The binder covered a surface of ribosomal RNA large subunit methyltransferase H, from Acidobacteriota, where several helices met a set of loops. The helices offered hydrophobic side chains bordered by charged ones, while the loops exposed backbone groups available for hydrogen bonding. Nothing here was measured experimentally: the structures and the effects on binding are all computed predictions.

The target sequence was: MDTKICIFCHRSPRTRTLIPVRITLATIRDSAPRNSPLAALTRDYIERTNPFIPAEWTPLKTVPDLLALRARPASVLLLLDSTGRQYGSVEFANLLGSLRDGGKRSALLAIGPADGWSPADVKSADHLISLGPMTLPHQLAAVVLAEQIYRAATILARHPYHLGH

The 72-residue minibinder started as: SPPSDYVSPEARAAADRFQRIVDALQRYDGEGPGAAEELIAELHETDDYLIENGYELFKNADGRADARRRPQ

Modelled complex:
């Protein structure tokens, strides 16, 4: 093994933990996100995530807007899709942890338009994830995913939230 | 050996609980956000129970959540 390669491989965890992965909840064509009670819950879970992992909620109008964010360096795109893998809370936390440890700077978790993702969208994704077999209204899907993000962050930080709920 | 498609009564009850929580969340109208937070947490706990016991949810022929063995 070349010494140059070994140095950066071994030092990656310390450097990357000083620049942690940023989580973006991206919602495409959300019809009523701002002042609704569901929007308030979504915002609250994302805000509660920030002490553990930087997180934001970014409503977007179009899929091209999402792909522009995806084009940033060290980004990972995870699409919410009914054909995606169903993750338990610990499994999802492990996924986010592996992205962070692998040097990703941005994880984009996207809820698509009501008519779903195109085949091209699915092909562009790094992961497909599912909240189960049921279609939820867009705003409910957002709050459920936001809670899953918060829960995963608490698991990674060894905070007892997951154990108590 | 037991059939690979066996689904325990406990797993079927969990899938039914998952469906009832989804139905309740779809009716949420903004009243009682604490109750909504409890339902969301319970939804993930129910899913976690199924995953931990080797099951996953699917949509059955009636369009409702049901449990099946998770692929290995």
């Amino acid at each position: 093994m070349d010494t140059k390669i070994c140095i950066f491989c071994h030092r990656s965890p310390r450097t990357r933990t000083l620049i942690p992965v940023r989580i973006t909840l991206a919602t495409i064509r959300d019809s009523a996100p701002r002042n609704s009670p569901l929007a308030a819950l979504t915002r609250d879970y994302i805000e509660r995530t920030n002490p553990f992992i930087p997180a934001e909620w970014t409503p977007l109008k179009t899929v091209p807007d999402l792909l522009a964010l995806r084009a940033r360096p060290a980004s990972v795109l995870l699409l919410l899709d009914s054909t995606g893998r169903q993750y338990g809370s610990v499994e999802f936390a492990n996924l986010l942890g592996s992205l962070r440890d692998g040097g990703k700077r941005s994880a984009l978790l996207a809820i698509g338009p009501a008519d779903g993702w195109s085949p091209a969208d699915v092909k562009s994704a790094d992961h497909l994830i599912s909240l189960g077999p049921m279609t939820l209204p867009h705003q409910l899907a957002a709050v459920v995913l936001a809670e899953q993000i918060y829960r995963a962050a608490t698991i990674l930080a060894r905070h007892p939230y997951h154990l108590g709920h | 050996s037991p059939p690979s498609d066996y689904v325990s009564p406990e797993a079927r009850a969990a899938a039914d609980r998952f469906q009832r929580i989804v139905d309740a969340l779809q009716r949420y109208d903004g009243e009682g956000p604490g109750a909504a937070e409890e339902l969301i947490a319970e939804l993930h706990e129910t899913d976690d129970y199924l995953i931990e016991n080797g099951y996953e949810l699917f949509k059955n022929a009636d369009g409702r959540a049901d449990a099946r063995r998770r692929p290995q």

Each mutant was made from, and compared with, the best design up to that point, which I call the parent sequence. Mutations always refer to the binder.

The first mutant combined Leu25Ile and Gly30Gln. Leu25, in the first helix, rested on the target's Leu140, and the loop residue Gly30 grazed its Pro37. The mutant was predicted to bind less strongly than the parent sequence and was dropped. Ile25 still reached Leu140 and Gln30 found no lasting partner, but the binder's Val22, Gln26 and Tyr28 each lost packing, suggesting that this stretch sat less snugly.

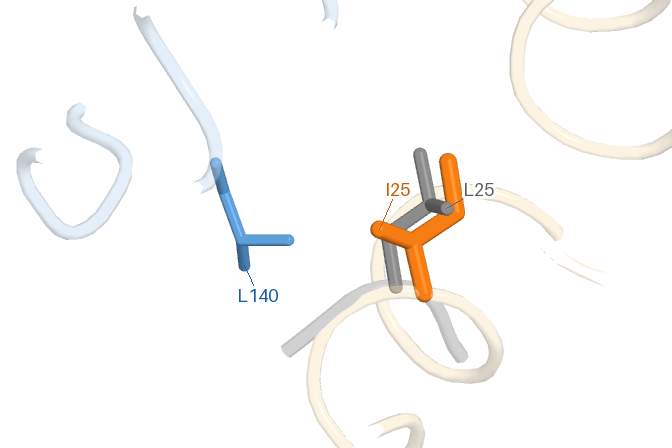
Leu25Ile beside the target's Leu140, with the old side chain in gray, the new one in orange and target residues in blue. Throughout, dashed lines are the polar contacts of just the one model drawn; a bond that most other predictions lack is treated as absent in the text.

Phe18Tyr was paired with His44Asn. Phe18, in the first helix, brushed the target's loop from Leu131 to Met134, while His44, in the second, packed and hydrogen-bonded against its Val144, Glu147 and Gln148. Predicted binding came out stronger, and this became the parent sequence. Tyr18 hydrogen-bonded to the target's Leu131 backbone, which phenylalanine's ring cannot do, and Asn44 kept the bonds to Glu147 and the Val144 backbone. The binder's Ala41 and Glu45 also engaged the target's Arg151. The added hydroxyl and the smaller amide may both have helped.

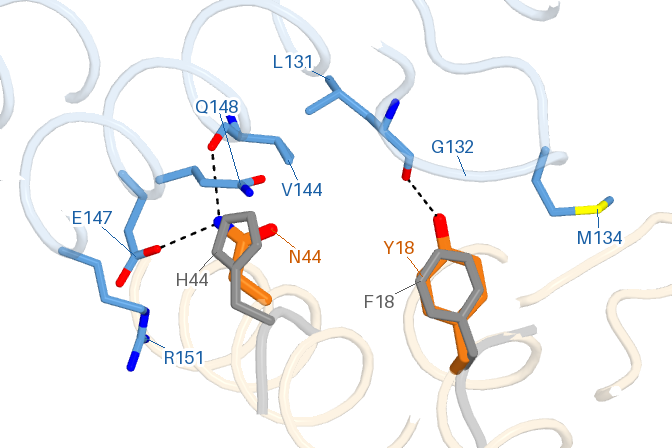
His44Asn and Phe18Tyr with the target's Leu131, Met134, Val144, Glu147 and Gln148.

Gln19Met and Ala41Asn changed a first-helix residue that skimmed the target's Met134 and a second-helix residue with a backbone hydrogen bond to its Arg151. Modelled binding was essentially unaltered, so the parent sequence stayed. Met19 packed against Met134 and Asn41 added a bond to the target's Tyr45, gains perhaps offset by the binder's Glu45 no longer packing on Arg151.

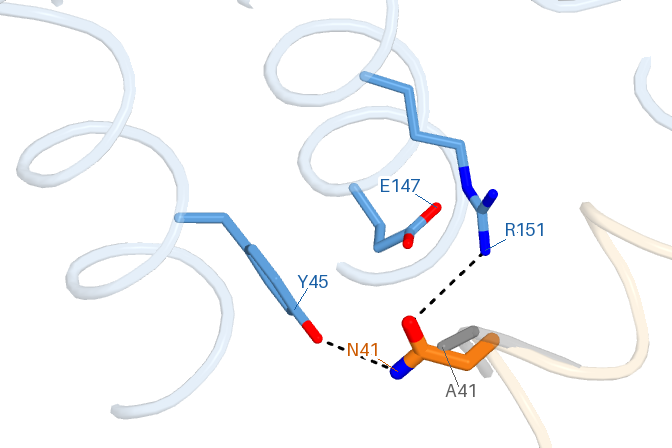
Ala41Asn near the target's Tyr45, Glu147 and Arg151.

Next came Ile40Lys with Arg70Ala. Ile40, in the second helix, lay against the target's Val143, Val144 and Glu147. Arg70, in the tail, sat near the target's like-charged Arg85, but formed a salt bridge with its Glu91 and bonded to its Gln86 backbone. This mutant was expected to bind far less strongly, and could not be placed reliably. Pushing a charge against two valines or removing the salt bridge could each have been costly.

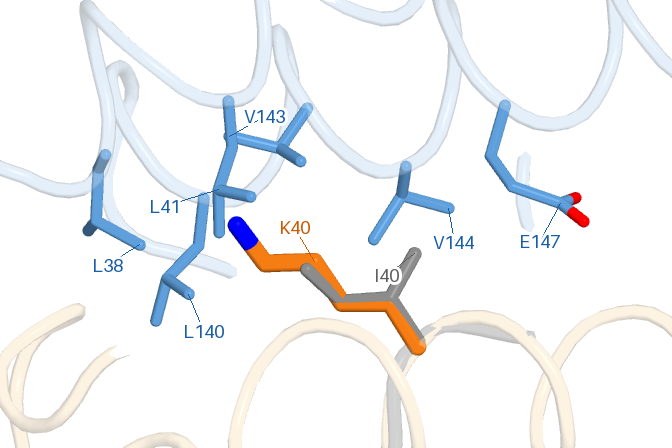
Ile40Lys laid onto the parent pose, by the target's Val143, Val144 and Glu147.

Tyr18Pro and Glu45Tyr replaced the residue bonded to the target's Leu131 backbone and the second-helix glutamate paired with its Arg151. Computed binding came out far weaker, with no dependable binding geometry. Proline lacks the hydroxyl and tends to break helices, and tyrosine cannot supply glutamate's charge, so either might have been responsible.

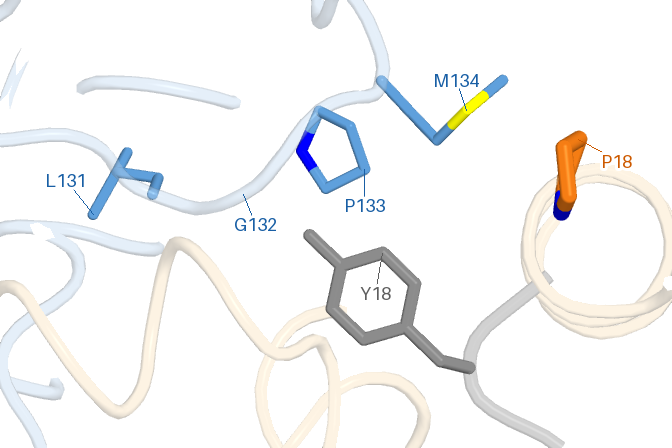
Tyr18Pro superimposed on the parent pose, beside target residues Leu131 to Met134.

Tyr28Gln came with Asp48His. The loop residue Tyr28 leaned on the target's Leu38, and Asp48, in the second helix, bonded to both the side chain and backbone of its Ser89. Predicted binding was about the same, and neither mutation was kept. Gln28 made no persistent contact. His48 retained the backbone bond and packed against the target's Ser89, Val90 and His162, possibly making up for what was lost.

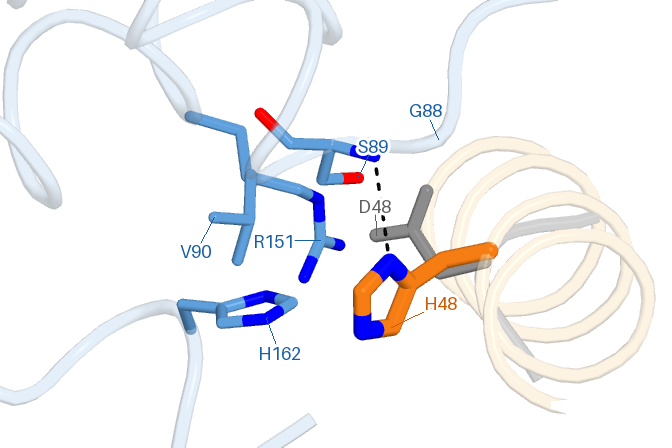
Asp48His with the target's Ser89, Val90 and His162.

In Glu37Asp with Lys59Ala, the second-helix glutamate had touched the target's Leu41, bonded to its Tyr45 and paired with its Arg48, while the strand lysine had lain across its Pro133 and Met134. The mutant was modelled as binding less strongly than the parent sequence. Asp37 kept the polar contacts but fell short of Leu41, and Ala59 touched only the target's Thr135. The binder's Gln26 and Asn44 also lost bonds to target backbone. Both shortened side chains probably gave up useful nonpolar surface.

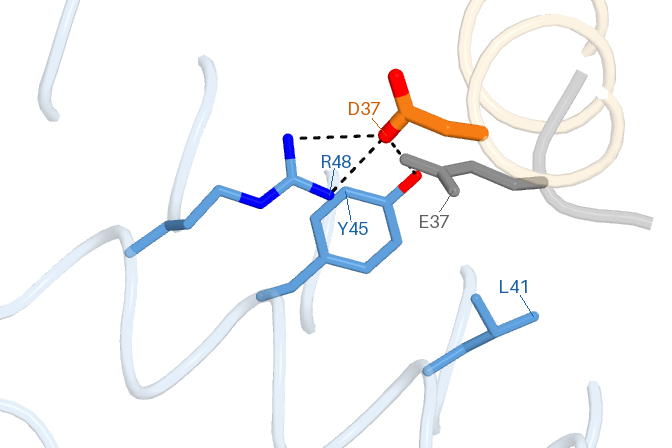
Glu37Asp with the target's Leu41, Tyr45 and Arg48.

Glu45Trp and Asp48Lys exchanged the two acids that held the target's Arg151 and Ser89. Predicted binding came out weaker. Neither new side chain found a stable partner, and the binder's Tyr18 and Gln26 lost their hydrogen bonds. A region containing an arginine and a backbone amide plausibly preferred the carboxylates to an indole and a positive charge.

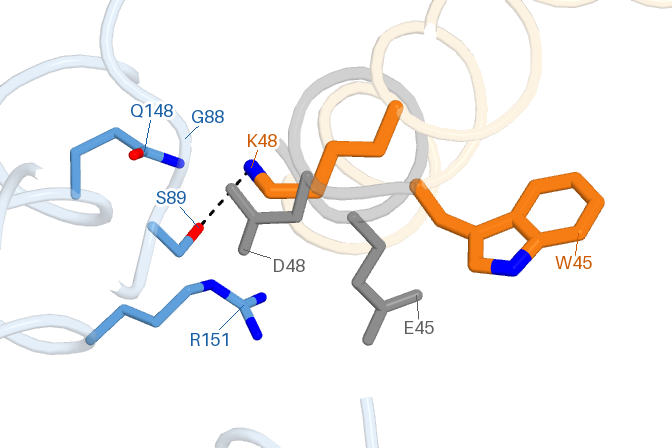
Asp48Lys and Glu45Trp near the target's Ser89 and Arg151.

Ile51Met and Leu57Arg followed. Ile51, in the second helix, covered the target's Gln86, Tyr87 and Gly88, and the strand residue Leu57 made a backbone bond to its Gln86 and packed against its Pro133. Computed binding was reduced. Yet those contacts survived, and Arg57 added bonds to Gln86 and the target's Leu131 backbone. Only the packing of the binder's Val22 on the target's Met134 disappeared, so the contacts did not really explain the result.

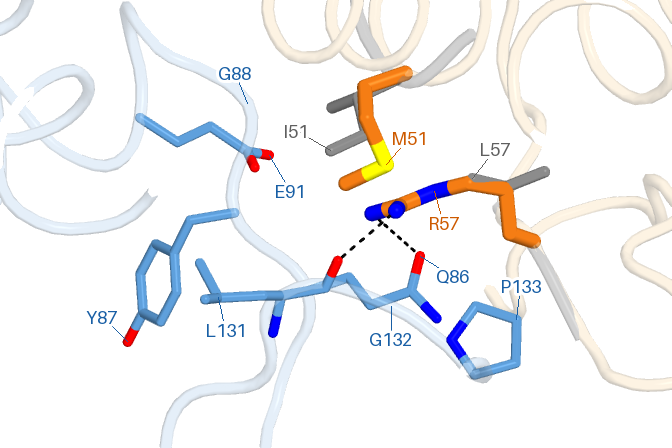
Ile51Met and Leu57Arg among the target's Gln86, Tyr87, Gly88, Leu131 and Pro133.

Ala41Phe, at the residue whose backbone held the target's Arg151, was combined with Glu52Ala, at one that scarcely reached its Val90. The mutant was predicted to bind about as strongly as the parent sequence, which was retained. Phe41 kept the backbone bond and packed against the target's Arg151 and Tyr161, the binder's Asp48 gained a salt bridge to Arg151, and Ala52 held no contact. Position 41 apparently had room for a ring.

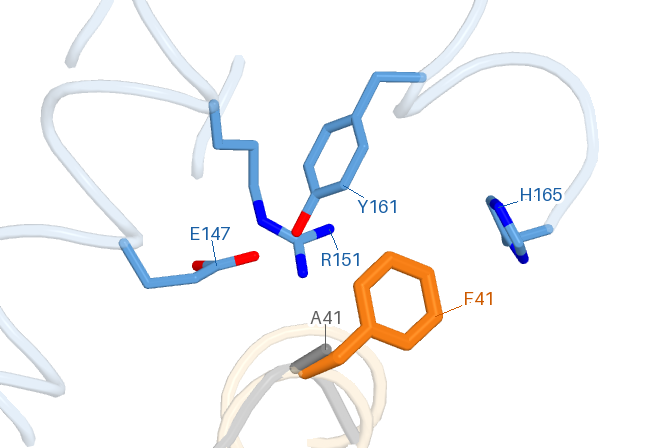
Ala41Phe with the target's Glu147, Arg151 and Tyr161.

Asn44Phe and Gly63Asp altered the asparagine bonded to the target's Val144 and Glu147, and a glycine in the second strand that grazed its Met134. Modelled binding came out far weaker, and the binder's position was uncertain. Phenylalanine would crowd a polar site without supplying its hydrogen bonds, though losing glycine's flexibility could also have strained the strand.

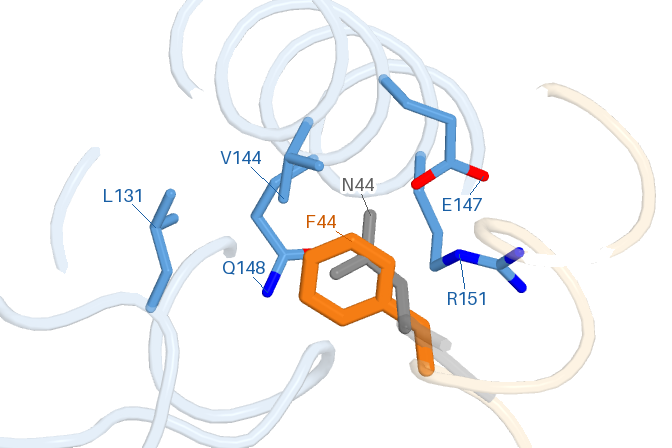
Asn44Phe near the target's Val144, Glu147 and Gln148.

Leu25Pro and Gln26Leu changed first-helix neighbours that packed on the target's Leu140 and bonded to its Thr135 backbone, respectively. Predicted binding was reduced. Pro25 lost its hold and Leu26 merely brushed the target's Leu38, although the binder's Tyr18 gained contacts along the target loop. Proline may have distorted the helix, and leucine could not replace the amide's hydrogen bond.

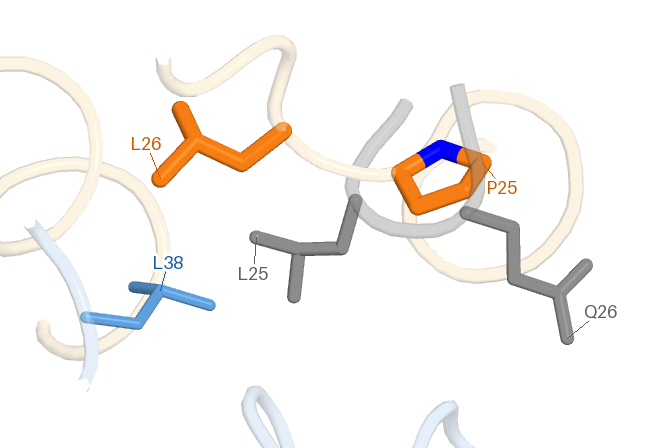
Gln26Leu and Leu25Pro near the target's Leu38, with the old binder laid onto the new pose.

Tyr28Leu and Arg70Ile replaced the ring on the target's Leu38 and the arginine linked to its Gln86 and Glu91. The mutant was computed to bind far less strongly. The binder shifted, neither new residue kept a contact, and its Leu43, Glu45 and Lys59 lost packing. Since an earlier mutant had managed without Tyr28, I suspected the missing arginine, though it was never changed alone.

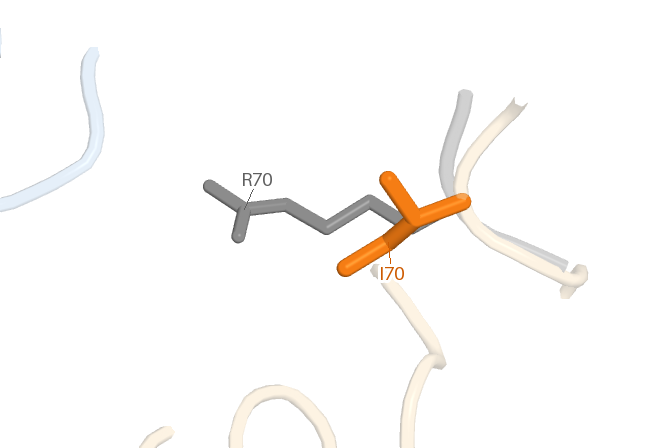
Arg70Ile, with the old binder laid onto the new pose and no target residue close enough to draw.

Ile40Gln, at the contact with the target's Val143 and Val144, was paired with Phe58His, in a strand that just reached its Pro133. Predicted binding came out far weaker, with no trustworthy placement. As with lysine, a polar residue at position 40 probably suited the valines poorly, although Phe58 may also have supported the binder's fold.

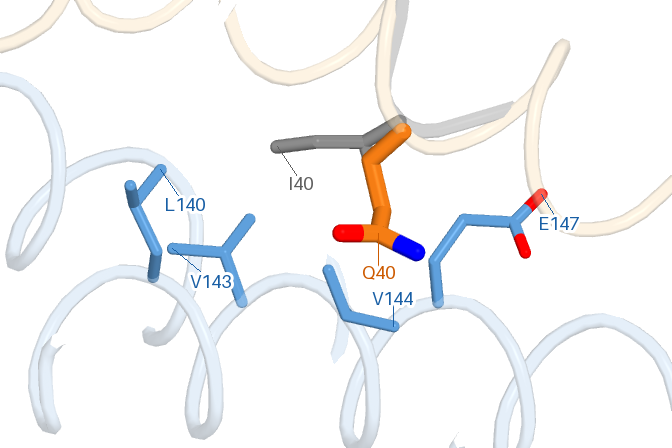
Ile40Gln overlaid on the parent pose, by the target's Leu140, Val143, Val144 and Glu147.

Tyr28Leu returned alongside Leu57Ile, changing residues that touched the target's Leu38 and its Gln86 and Pro133, respectively. Modelled binding was reduced. Leu28 again made no lasting contact, while Ile57 stayed on Pro133 but lost the backbone bond to Gln86. Branching close to the main chain may have nudged the strand out of position.

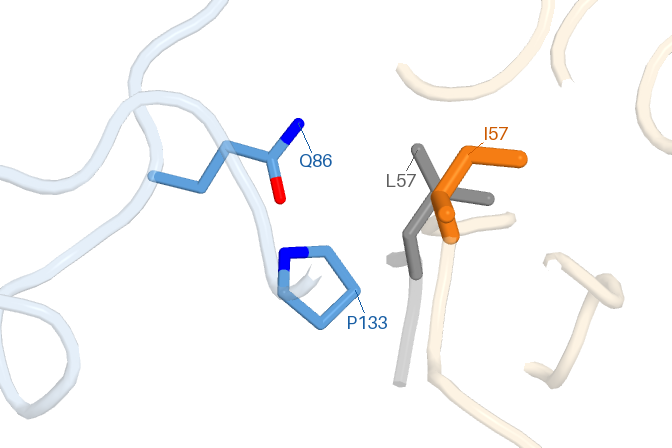
Leu57Ile with the target's Gln86 and Pro133.

Ala41Val was then combined with Asp47Arg, both in the second helix. Ala41 had its backbone bond to the target's Arg151, and Asp47 hardly reached its Gln86 and Tyr87. The mutant was predicted to bind more strongly and became the parent sequence. Val41 traded that bond for packing on the target's Glu147. Arg47 packed against the target's Gln86 and Leu131, and bonded to its Gln148 and the backbones of its Tyr87 and Leu131. Arginine's reach and multiple donors seemed the likelier source of the gain, but the two mutations were not separated.

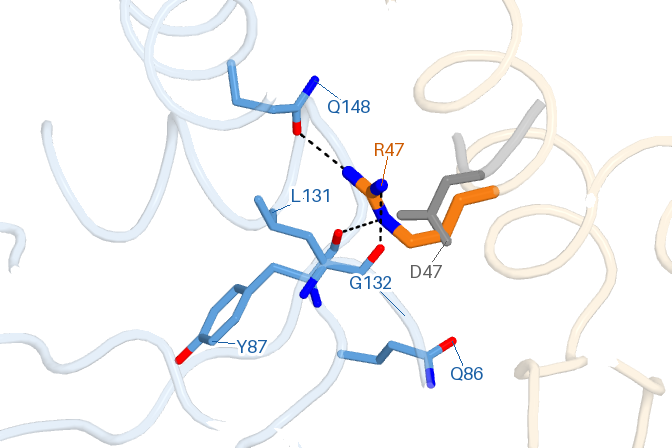
Asp47Arg among the target's Gln86, Tyr87, Leu131 and Gln148.

Ser1Gly changed the free amino terminus, and Ala36Val a second-helix residue that skimmed the target's Leu38. Computed binding came out about equal to that of the parent sequence, and neither was adopted. Gly1 remained unengaged and Val36 packed against Leu38, evidently too small a gain to matter.

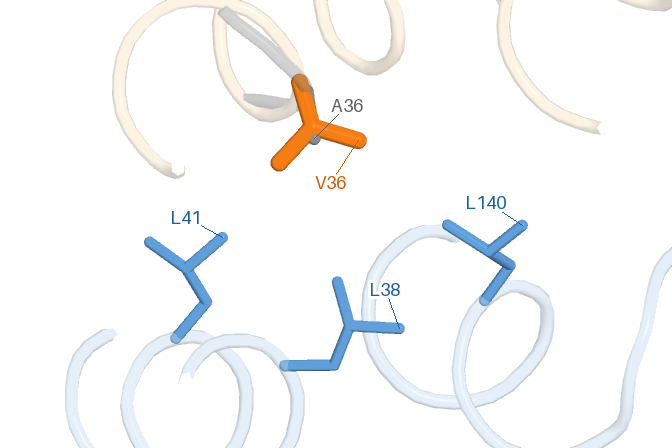
Ala36Val near the target's Leu38, Leu41 and Leu140.

The best design overall carried Phe18Tyr, Ala41Val, His44Asn and Asp47Arg. It had a confidently modelled interface and was predicted to bind far more strongly than the starting design.

Its sequence was: SPPSDYVSPEARAAADRYQRIVDALQRYDGEGPGAAEELIVELNETRDYLIENGYELFKNADGRADARRRPQ

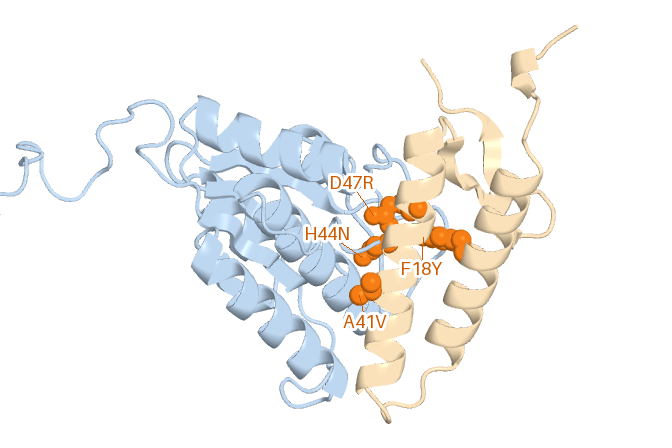
The whole final complex, with the target pale blue, the binder pale orange and the side chains that differ from the start as orange spheres.

With the caution that mutations always came in pairs, the predictions favored a hydrophobic centre flanked by well-placed hydrogen bonds. On the nonpolar side, they favored the binder's Ile40 against the target's Val143 and Val144, Leu25 against its Leu140, and Leu57 against its Pro133. On the polar side, they favored the binder's Tyr18 and Arg47 reaching the target's loop backbone, with a compact Asn44 beside its Glu147. The preferred charge pairs joined the binder's Glu37, Glu45 and Arg70 to the target's Arg48, Arg151 and Glu91, respectively. Binder position 41 accepted varied side chains, and position 48 took aspartate or histidine against the target's Ser89. The predictions argued against polar residues at binder position 40, a bulky hydrophobic ring at 44, proline in the first helix, and giving up the charges at 45 or 70.